User: The target is a bacterial LysR family transcriptional regulator: GYKVLKNQQKLMYLESIELYSNITKAAAHLFISQPYLSKVIKQLENELEIKLIQSQGHQTFLTYAGQRYLFYLKEIDMIERQMAKELYLIR

The starting antibody Fv, numbered sequentially along each chain, is: VH: QVQLVQSGAEMKKPGSSVKVSCKASGGTSSYPRVDWVRQAPGQGLEWMGGILPLQGQTKYAEKFQGRLTITADRATNTAYMELSSLRFEDTAIYYCARLDLLDRSLTALHYWGQGTLVTVSS VL: DIVMTQSPLSLPVTPGEPASISCRSNQSFPESEAKYAINWYLQRPGQSPQVLIYFLSNRAPGVPDRFSGSGSGTDFTLKISRVEAEDVGVYYCMQDLHLPETFGPGTKVDIK

Predicted structure:
């Protein structure tokens, strides 16, 4: 099986798919294979019991659920960065 | 504005190795990618490989697989390339270049170091 | 590996005149992929390369609107509507859809 993804990895994968609407380009951009990217996203969908991406013609898009999930991944990332910055300044 | 500063020129003998550094300063990127591109005298640009410094993920052009190692030090915002078993044909200017994985306006190699001349001669 | 070629390899220009550089790939890029795959770089004499056009047709920050990129399939074009003296240098097309990323051989633009 595949390793459990960290939130930063989930963010990178989903945002790259959102940016390019093309999973081949997203994978190349991230230095991973397209089959690997597809498989990891599928496993994440199985764990969440919801579809995060969908294909239309030759393009790949985030579903509404995927867009909302990505939104929250970005919010978590921002909060974690702000927390780290604040703790560093307290030192 | 990100600035990339590379280590200085190197004179090397065939069969040896060279390690070139690329330090980033200035603005911050949440998800950088650093690539290495070389240019032999009078020739065009050749992509060698790259690294995602925060993730450690690397990729190498097949031509360099086995001789090229790319690493990054997150603490110093510095990427490195090391090319081993040097040949005369490896004489080139070696550039580091950088993009941001998640910024739509910075997804190409928008930032380049000044280049590092590596001369391989006996 | 994707092979990118360019024509002409040397392009003497007169300031004020238009110029056009052709880039061709040995594999076809459908329109939906080409717009994410093709970039143009300029290397001015003695300088590092700089991105000029990304995503086929988007100008990088600070790049004047006299530069434009287009194309699909195997044929891509960089156009300069009115050449200026500062446009001297070597222009490279590049694809980054398929690894390894590959550059064309360059087109040297010089003032006549």
């Amino acid at each position: 099986g595949y390793k459990v993804l960290k939130n930063q990895q989930k963010l990178m994968y989903l945002e790259s798919i959102e940016l390019y609407s093309n999973i081949t380009k997203a994978a190349a951009h991230l230095f991973i294979s397209q089959p690997y990217l597809s498989k990891v996203i599928k496993q994440l969908e199985n764990e969440l019991e919801i579809k995060l991406i969908q294909s239309q013609g030759h393009q790949t898009f985030l579903t509404y659920a995927g867009q909302r999930y990505l939104f929250y991944l970005k919010e978590i990332d921002m909060i974690e960065r702000q927390m780290a910055k604040e703790l560093y300044l307290i030192r | 504005q990100v600035q990339l500063v590379q280590s200085g020129a190197e004179m090397k003998k065939p069969g040896s190795s060279v390690k070139v550094s690329c330090k980033a300063s200035g603005g911050t990127s949440s998800y950088p990618r650093v690539d290495w591109v070389r240019q032999a005298p009078g020739q065009g640009l050749e992509w060698m490989g790259g690294i995602l410094p925060l993730q450690g993920q690397t990729k190498y052009a097949e031509k360099f697989q086995g001789r090229l190692t790319i690493t990054a030090d997150r603490a110093t915002n510095t990427a490195y390339m090391e090319l081993s078993s040097l040949r005369f044909e490896d004489t080139a200017i070696y550039y580091c270049a950088r993009l941001d994985l998640l910024d739509r306006s910075l997804t190409a190699l928008h930032y380049w170091g000044q280049g590092t001349l590596v001369t391989v001669s006996s | 590996d994707i092979v990118m070629t360019q024509s002409p390899l040397s392009l003497p220009v007169t300031p004020g005149e238009p110029a056009s550089i052709s880039c061709r790939s040995n594999q076809s890029f459908p329109e939906s992929e080409a717009k994410y795959a093709i970039n143009w770089y300029l290397q001015r004499p003695g300088q590092s390369p700089q991105v000029l056009i990304y995503f086929l047709s988007n100008r990088a920050p600070g790049v004047p609107d006299r530069f434009s990129g287009s194309g699909s399939g195997t044929d891509f074009t960089l156009k300069i509507s009115r050449v200026e003296a500062e446009d001297v240098g070597v222009y490279y097309c590049m694809q980054d859809l398929h690894l390894p990323e590959t550059f064309g051989p360059g087109t040297k633009v010089d003032i006549k």

Expert: All structures and binding effects here are computed predictions, not experimental findings.

User: Does VH I51D + L52I + L102R improve recognition? VH I51 grazes target F31, VH L52 rests on target L30 and F31, and VH L102 on target M12 and E15.

Expert: No, predicted recognition worsens greatly, and no reliable pose emerges. Two new charges at hydrophobic positions may be responsible.

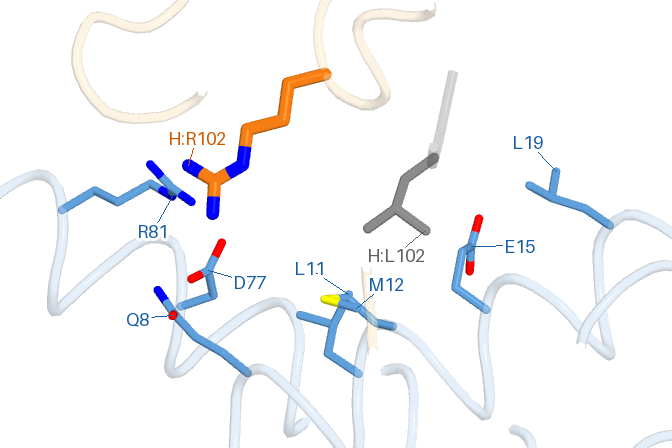
VH L102R overlaid on the earlier pose, old side chain gray and new orange, with target Q8, L11, M12, E15 and D77 in blue. In every panel, a dashed line is a polar contact in that particular model; the text follows the consensus of the predictions, so the two can differ.

User: How does VH Q57Y + L101W look for binding? VH Q57 hydrogen-bonds to target F31's backbone, and VH L101's backbone to target H29.

Expert: Poor; modelled binding deteriorates sharply. The tyrosine bonds instead to target Q9 and Y13, and the tryptophan to target E15. The larger rings may shift the docking.

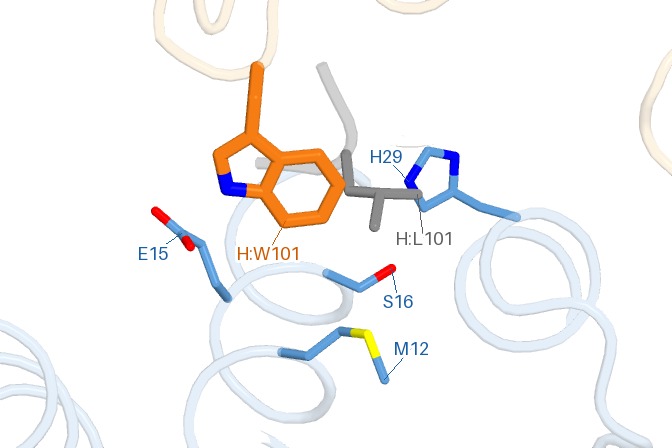
VH L101W near target M12, E15 and H29, with the old binder overlaid on the new pose.

User: How would you characterise the impact of VH Y31L + L52R on the bound state? The tyrosine touches target L11 and M12 and hydrogen-bonds to D77; the leucine meets target L30 and F31.

Expert: It is predicted to be greatly destabilised, with no dependable pose. Leucine cannot make tyrosine's hydrogen bond, and arginine probably suits the nonpolar patch poorly.

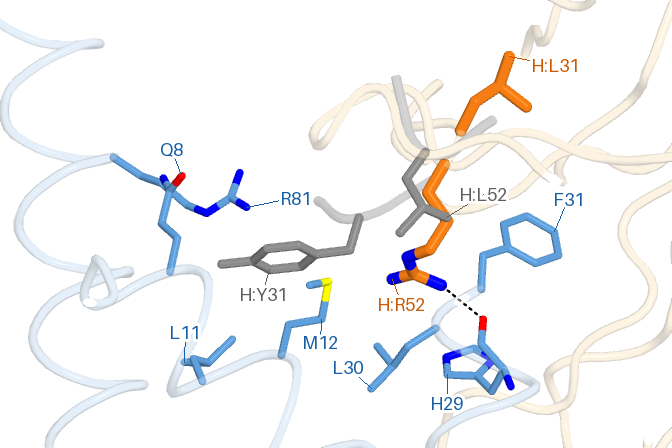
VH Y31L + L52R beside target L11, M12, L30 and F31.

User: Does VH G50I + VH L101H + VL Y36T improve recognition? The glycine skims target F31, the leucine contacts target H29 and L30, and the tyrosine target Y20 and K25.

Expert: No, computed recognition is much worse. The pose is uncertain, so crowding where glycine stood is only a guess.

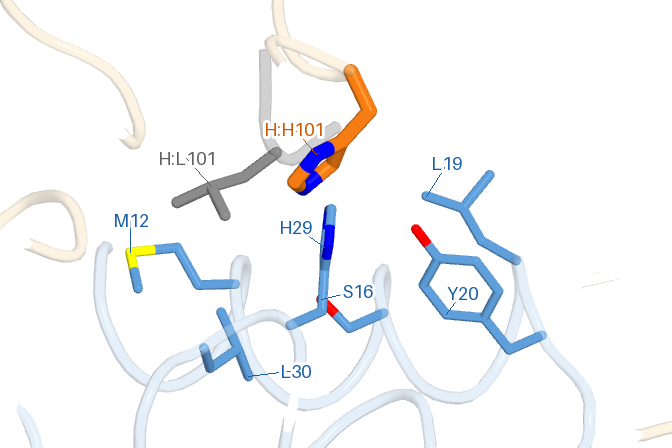
VH L101H overlaid on the earlier pose near target L19, H29 and L30.

User: How does VH L99E + VL E33L look? The leucine lies against target H29, and the glutamate hydrogen-bonds to target N22.

Expert: Poor; expected binding falls steeply, without a credible pose. Burying a charge and removing a hydrogen-bonding group could both contribute.

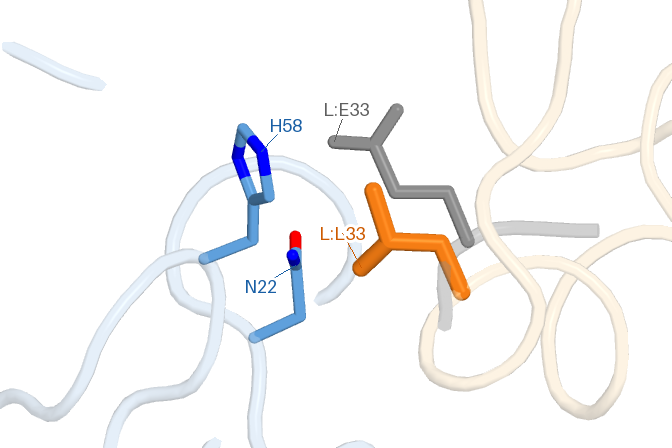
VL E33L with target N22 and H58.

User: What does VH S30R + I51G + L102M do to the bound state? The serine brushes target R81, the isoleucine brushes target F31, and the leucine contacts target M12 and E15.

Expert: The modelled complex is strongly destabilised. The arginine forms salt bridges with target E15 and D77 but approaches positively charged R81, and the methionine hardly reaches target E15. VH Y31 loses its bond to target D77, so the new bridges may come at its expense.

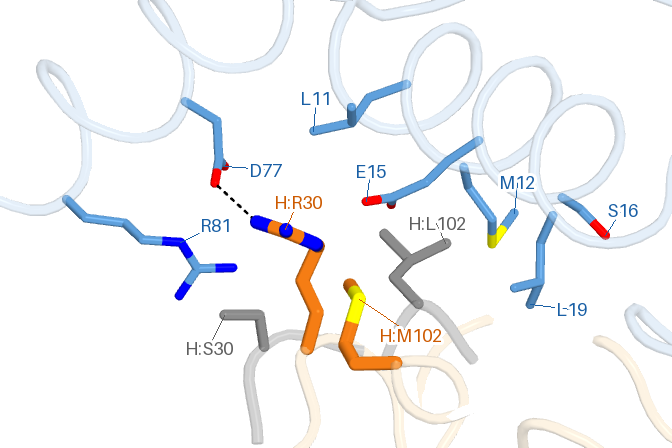
VH S30R + L102M near target M12, E15, D77 and R81.

User: Does VH Q55L + VL A37S confer improved recognition? The glutamine rests on target M12; the alanine has no steady contact.

Expert: Yes, predicted recognition improves, making this the best design so far and the base for what follows. The leucine touches target Q9 and M12, and the serine just reaches target K25. A nonpolar side chain plausibly suits the methionine better, though neither substitution is isolated.

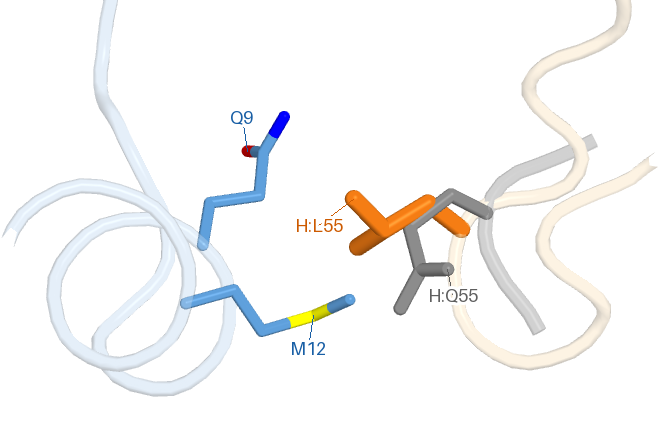
VH Q55L beside target Q9 and M12.

User: How does VH L55M + VL E33H + VL K35N look? The leucine contacts target Q9 and M12, the glutamate now only grazes target N22, and the lysine has no steady partner.

Expert: Poor; computed binding deteriorates. The methionine keeps both contacts, the histidine hydrogen-bonds to target N22, and the asparagine stays free. These contacts do not explain the decline.

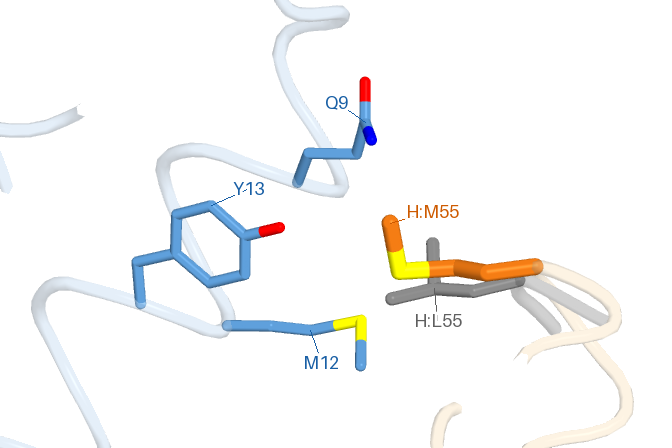
VH L55M with target Q9, M12 and Y13.

User: How does VH L52V + VL K35T affect the bound state? The leucine sits on target L30 and F31; the lysine is unengaged.

Expert: Its predicted stability is about the same, so neither substitution is kept. Valine retains both contacts and threonine makes none, suggesting that this patch tolerates a smaller aliphatic residue.

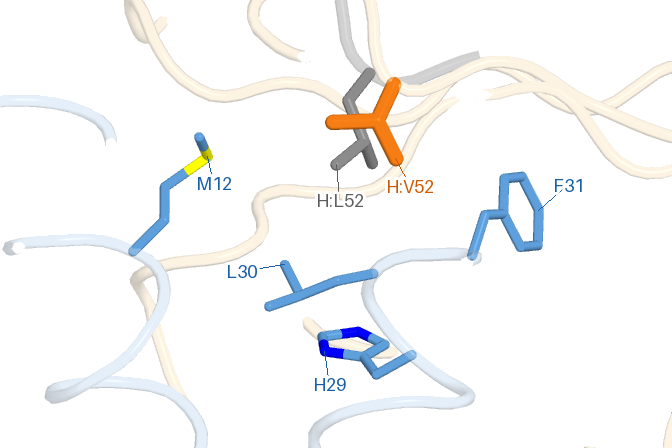
VH L52V near target M12, L30 and F31.

User: Does VH Y31S + VH Q57M + VL Y36M improve recognition? VH Y31 engages target L11, M12 and D77, VH Q57 target F31 and I32, and VL Y36 target Y20 and K25.

Expert: No, modelled recognition worsens. The serine merely skims target M12, and VH M57 keeps only target I32. VL M36 preserves its contacts and adds target N22, so the VH losses seem the likelier cause.

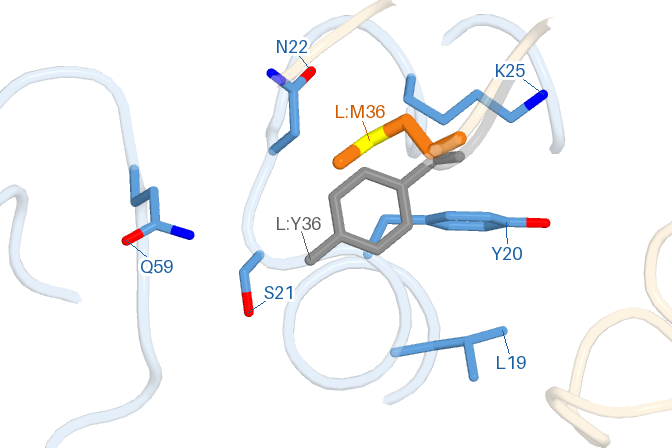
VL Y36M beside target Y20, N22 and K25.

User: How does VH R33T + L102R look? VH R33 hydrogen-bonds to target H29's backbone and leans on F31; VH L102 touches target E15.

Expert: Poor; predicted binding drops heavily, and the pose is unresolved. Threonine is probably too short to replace arginine's bond, although VH L102R also appears in an earlier steep loss.

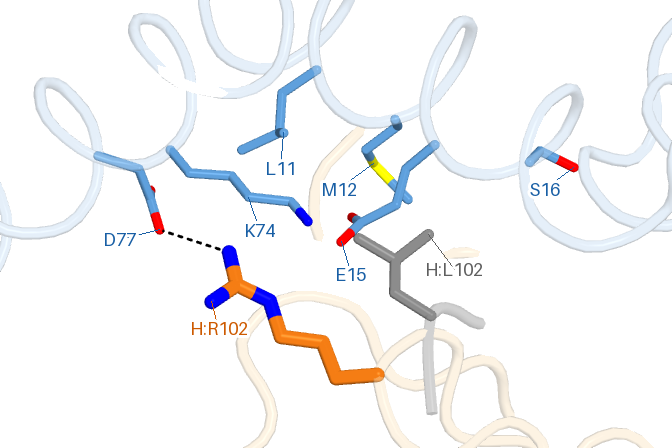
VH L102R near target M12, E15, K74 and D77.

User: What is the impact of VH L101T + VH L106P + VL Y36S on the bound state? VH L101 contacts target H29, VH L106 has no steady partner, and VL Y36 lies against target Y20 and K25.

Expert: The computed bound state is stabilised, and this becomes the best design so far. The serine keeps the backbone hydrogen bond to target K25, while threonine and proline make no steady contact. VH Y31, R33 and L52 gain packing, perhaps because the trimmed loops let them settle closer.

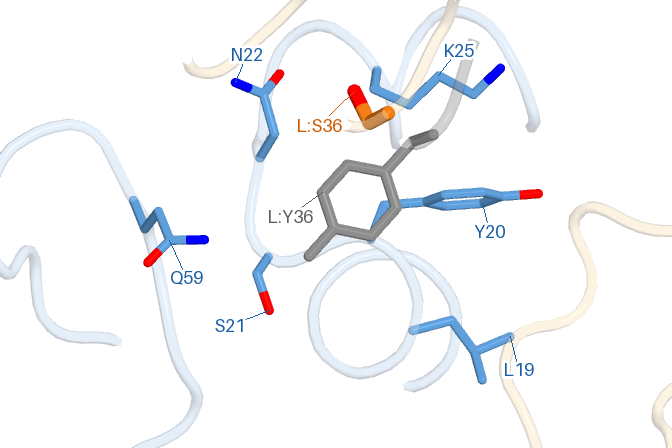
VL Y36S with target Y20, N22 and K25.

User: Does VH Y31N + VL S37A improve recognition? The tyrosine now spans target L11, M12, K74 and D77; the serine grazes target K25.

Expert: No, expected recognition is far worse. Neither replacement holds a steady contact, and losing the tyrosine's broad footprint probably matters most.

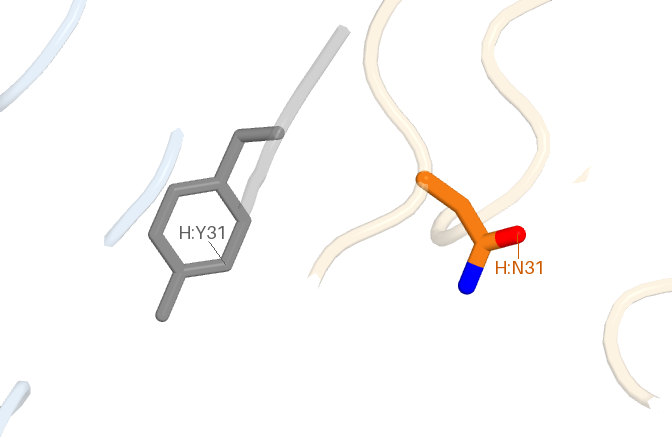
VH Y31N with the old binder overlaid on the new pose and no target residue near enough to draw.

User: How does VH Y31W + T107I look? Besides its packing, the tyrosine hydrogen-bonds to target D77; the threonine touches target L19.

Expert: Poor; modelled binding weakens. Neither new residue engages the target steadily, suggesting that an aromatic ring alone cannot replace tyrosine's shape and hydroxyl.

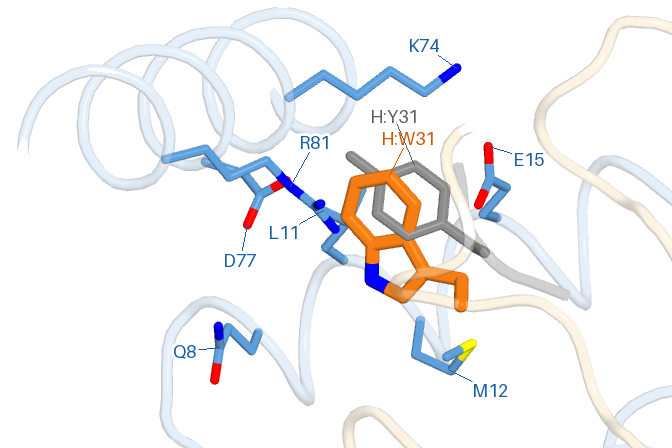
VH Y31W near target L11, M12, K74 and D77.

User: How would you characterise the bound state with VH G50S + L52M? The glycine brushes target F31, and the leucine nestles against target M12, L30 and F31.

Expert: Severely destabilised in the prediction, with no trustworthy pose. Both substitutions lengthen side chains, possibly crowding target F31.

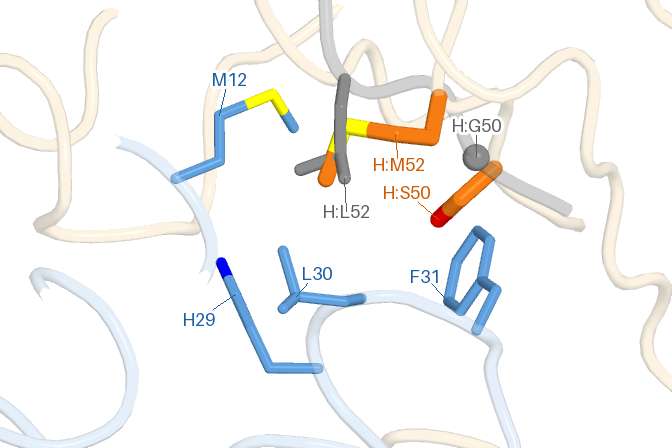
VH G50S + L52M beside target M12, L30 and F31.

User: Does VH I51T + VL E33D improve recognition? The isoleucine lightly touches target F31, and the glutamate skims target N22 and T24.

Expert: No, computed recognition worsens greatly. The threonine still grazes target F31 and the aspartate bonds to target N22, but VH Y31 loses target L11 and D77. The isoleucine may support the loops from within, since all three designs replacing it fare badly.

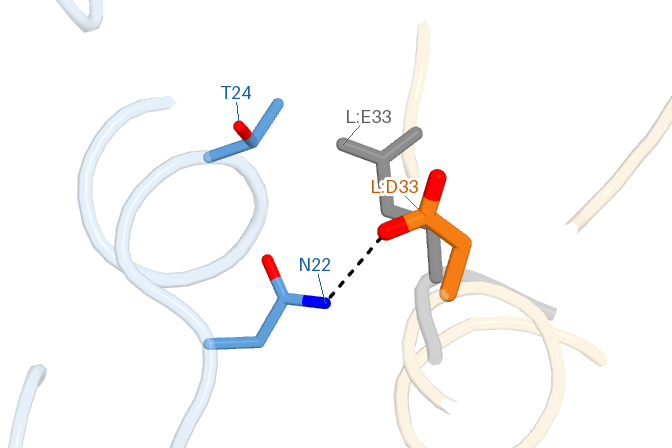
VL E33D with target N22 and T24.

User: How does VH L52Y + L99H look? VH L52 contacts target M12, L30 and F31; VH L99 only brushes target Y20 and H29.

Expert: Poor; predicted binding deteriorates sharply. The new tyrosine misses target F31, the histidine scarcely meets target H29, and VH Y31 loses target L11, M12 and its bond to D77. The added bulk may lever it away.

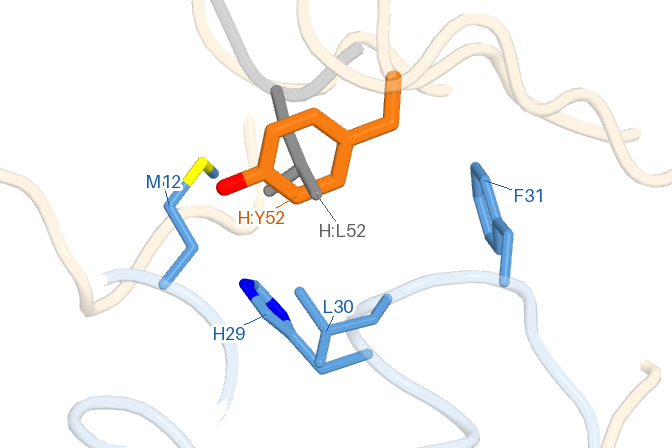
VH L52Y near target M12, H29, L30 and F31.

User: What does VH L109M + VL F55W do to the bound state? The leucine has no steady contact; the phenylalanine rests on target Y20.

Expert: The modelled bound state is stabilised, and both substitutions are kept. Tryptophan covers target L19 as well as Y20, plausibly burying more nonpolar surface. Methionine makes no steady contact but could help indirectly.

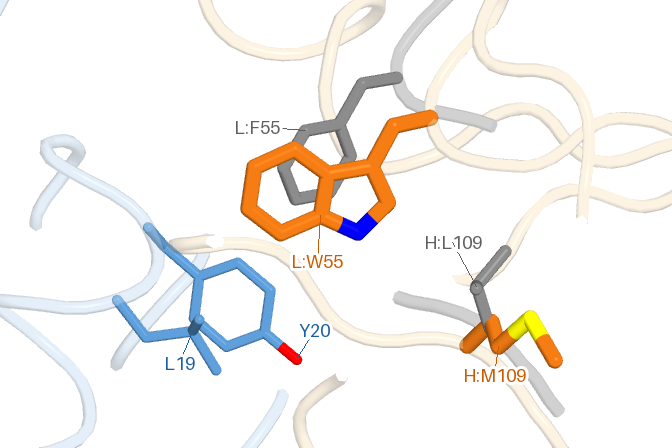
VL F55W + VH L109M with target L19 and Y20.

User: Which design is best overall?

Expert: The one carrying VH Q55L + L101T + L106P + L109M and VL Y36S + A37S + F55W. It has a confidently modelled interface and is predicted to bind far better than the start: VH: QVQLVQSGAEMKKPGSSVKVSCKASGGTSSYPRVDWVRQAPGQGLEWMGGILPLLGQTKYAEKFQGRLTITADRATNTAYMELSSLRFEDTAIYYCARLDTLDRSPTAMHYWGQGTLVTVSS VL: DIVMTQSPLSLPVTPGEPASISCRSNQSFPESEAKSSINWYLQRPGQSPQVLIYWLSNRAPGVPDRFSGSGSGTDFTLKISRVEAEDVGVYYCMQDLHLPETFGPGTKVDIK

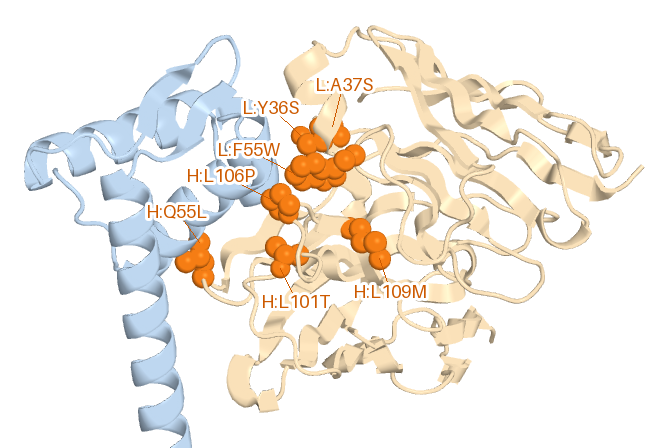
The final complex, target pale blue and binder pale orange, with side chains that differ from the start as orange spheres.

User: What does this target want from a binder?

Expert: The predictions favour tyrosine at VH 31, lying on target L11 and M12 and hydrogen-bonding to D77. They favour aliphatic residues at VH 52, 54 and 55 around target M12, L30 and F31, and arginine at VH 33 to reach target H29's backbone. Target K25 is held by a salt bridge from VL D96 and hydrogen bonds from VL S37 and the VL S36 backbone, while a broad aromatic at VL 55 covers target L19 and Y20.

Because the substitutions come in groups, individual effects remain inferences. The predictions nevertheless argue against replacing VH Y31 or I51, adding bulk at VH 50, 52 or 101, and introducing charge at VH 52, 99 or 102.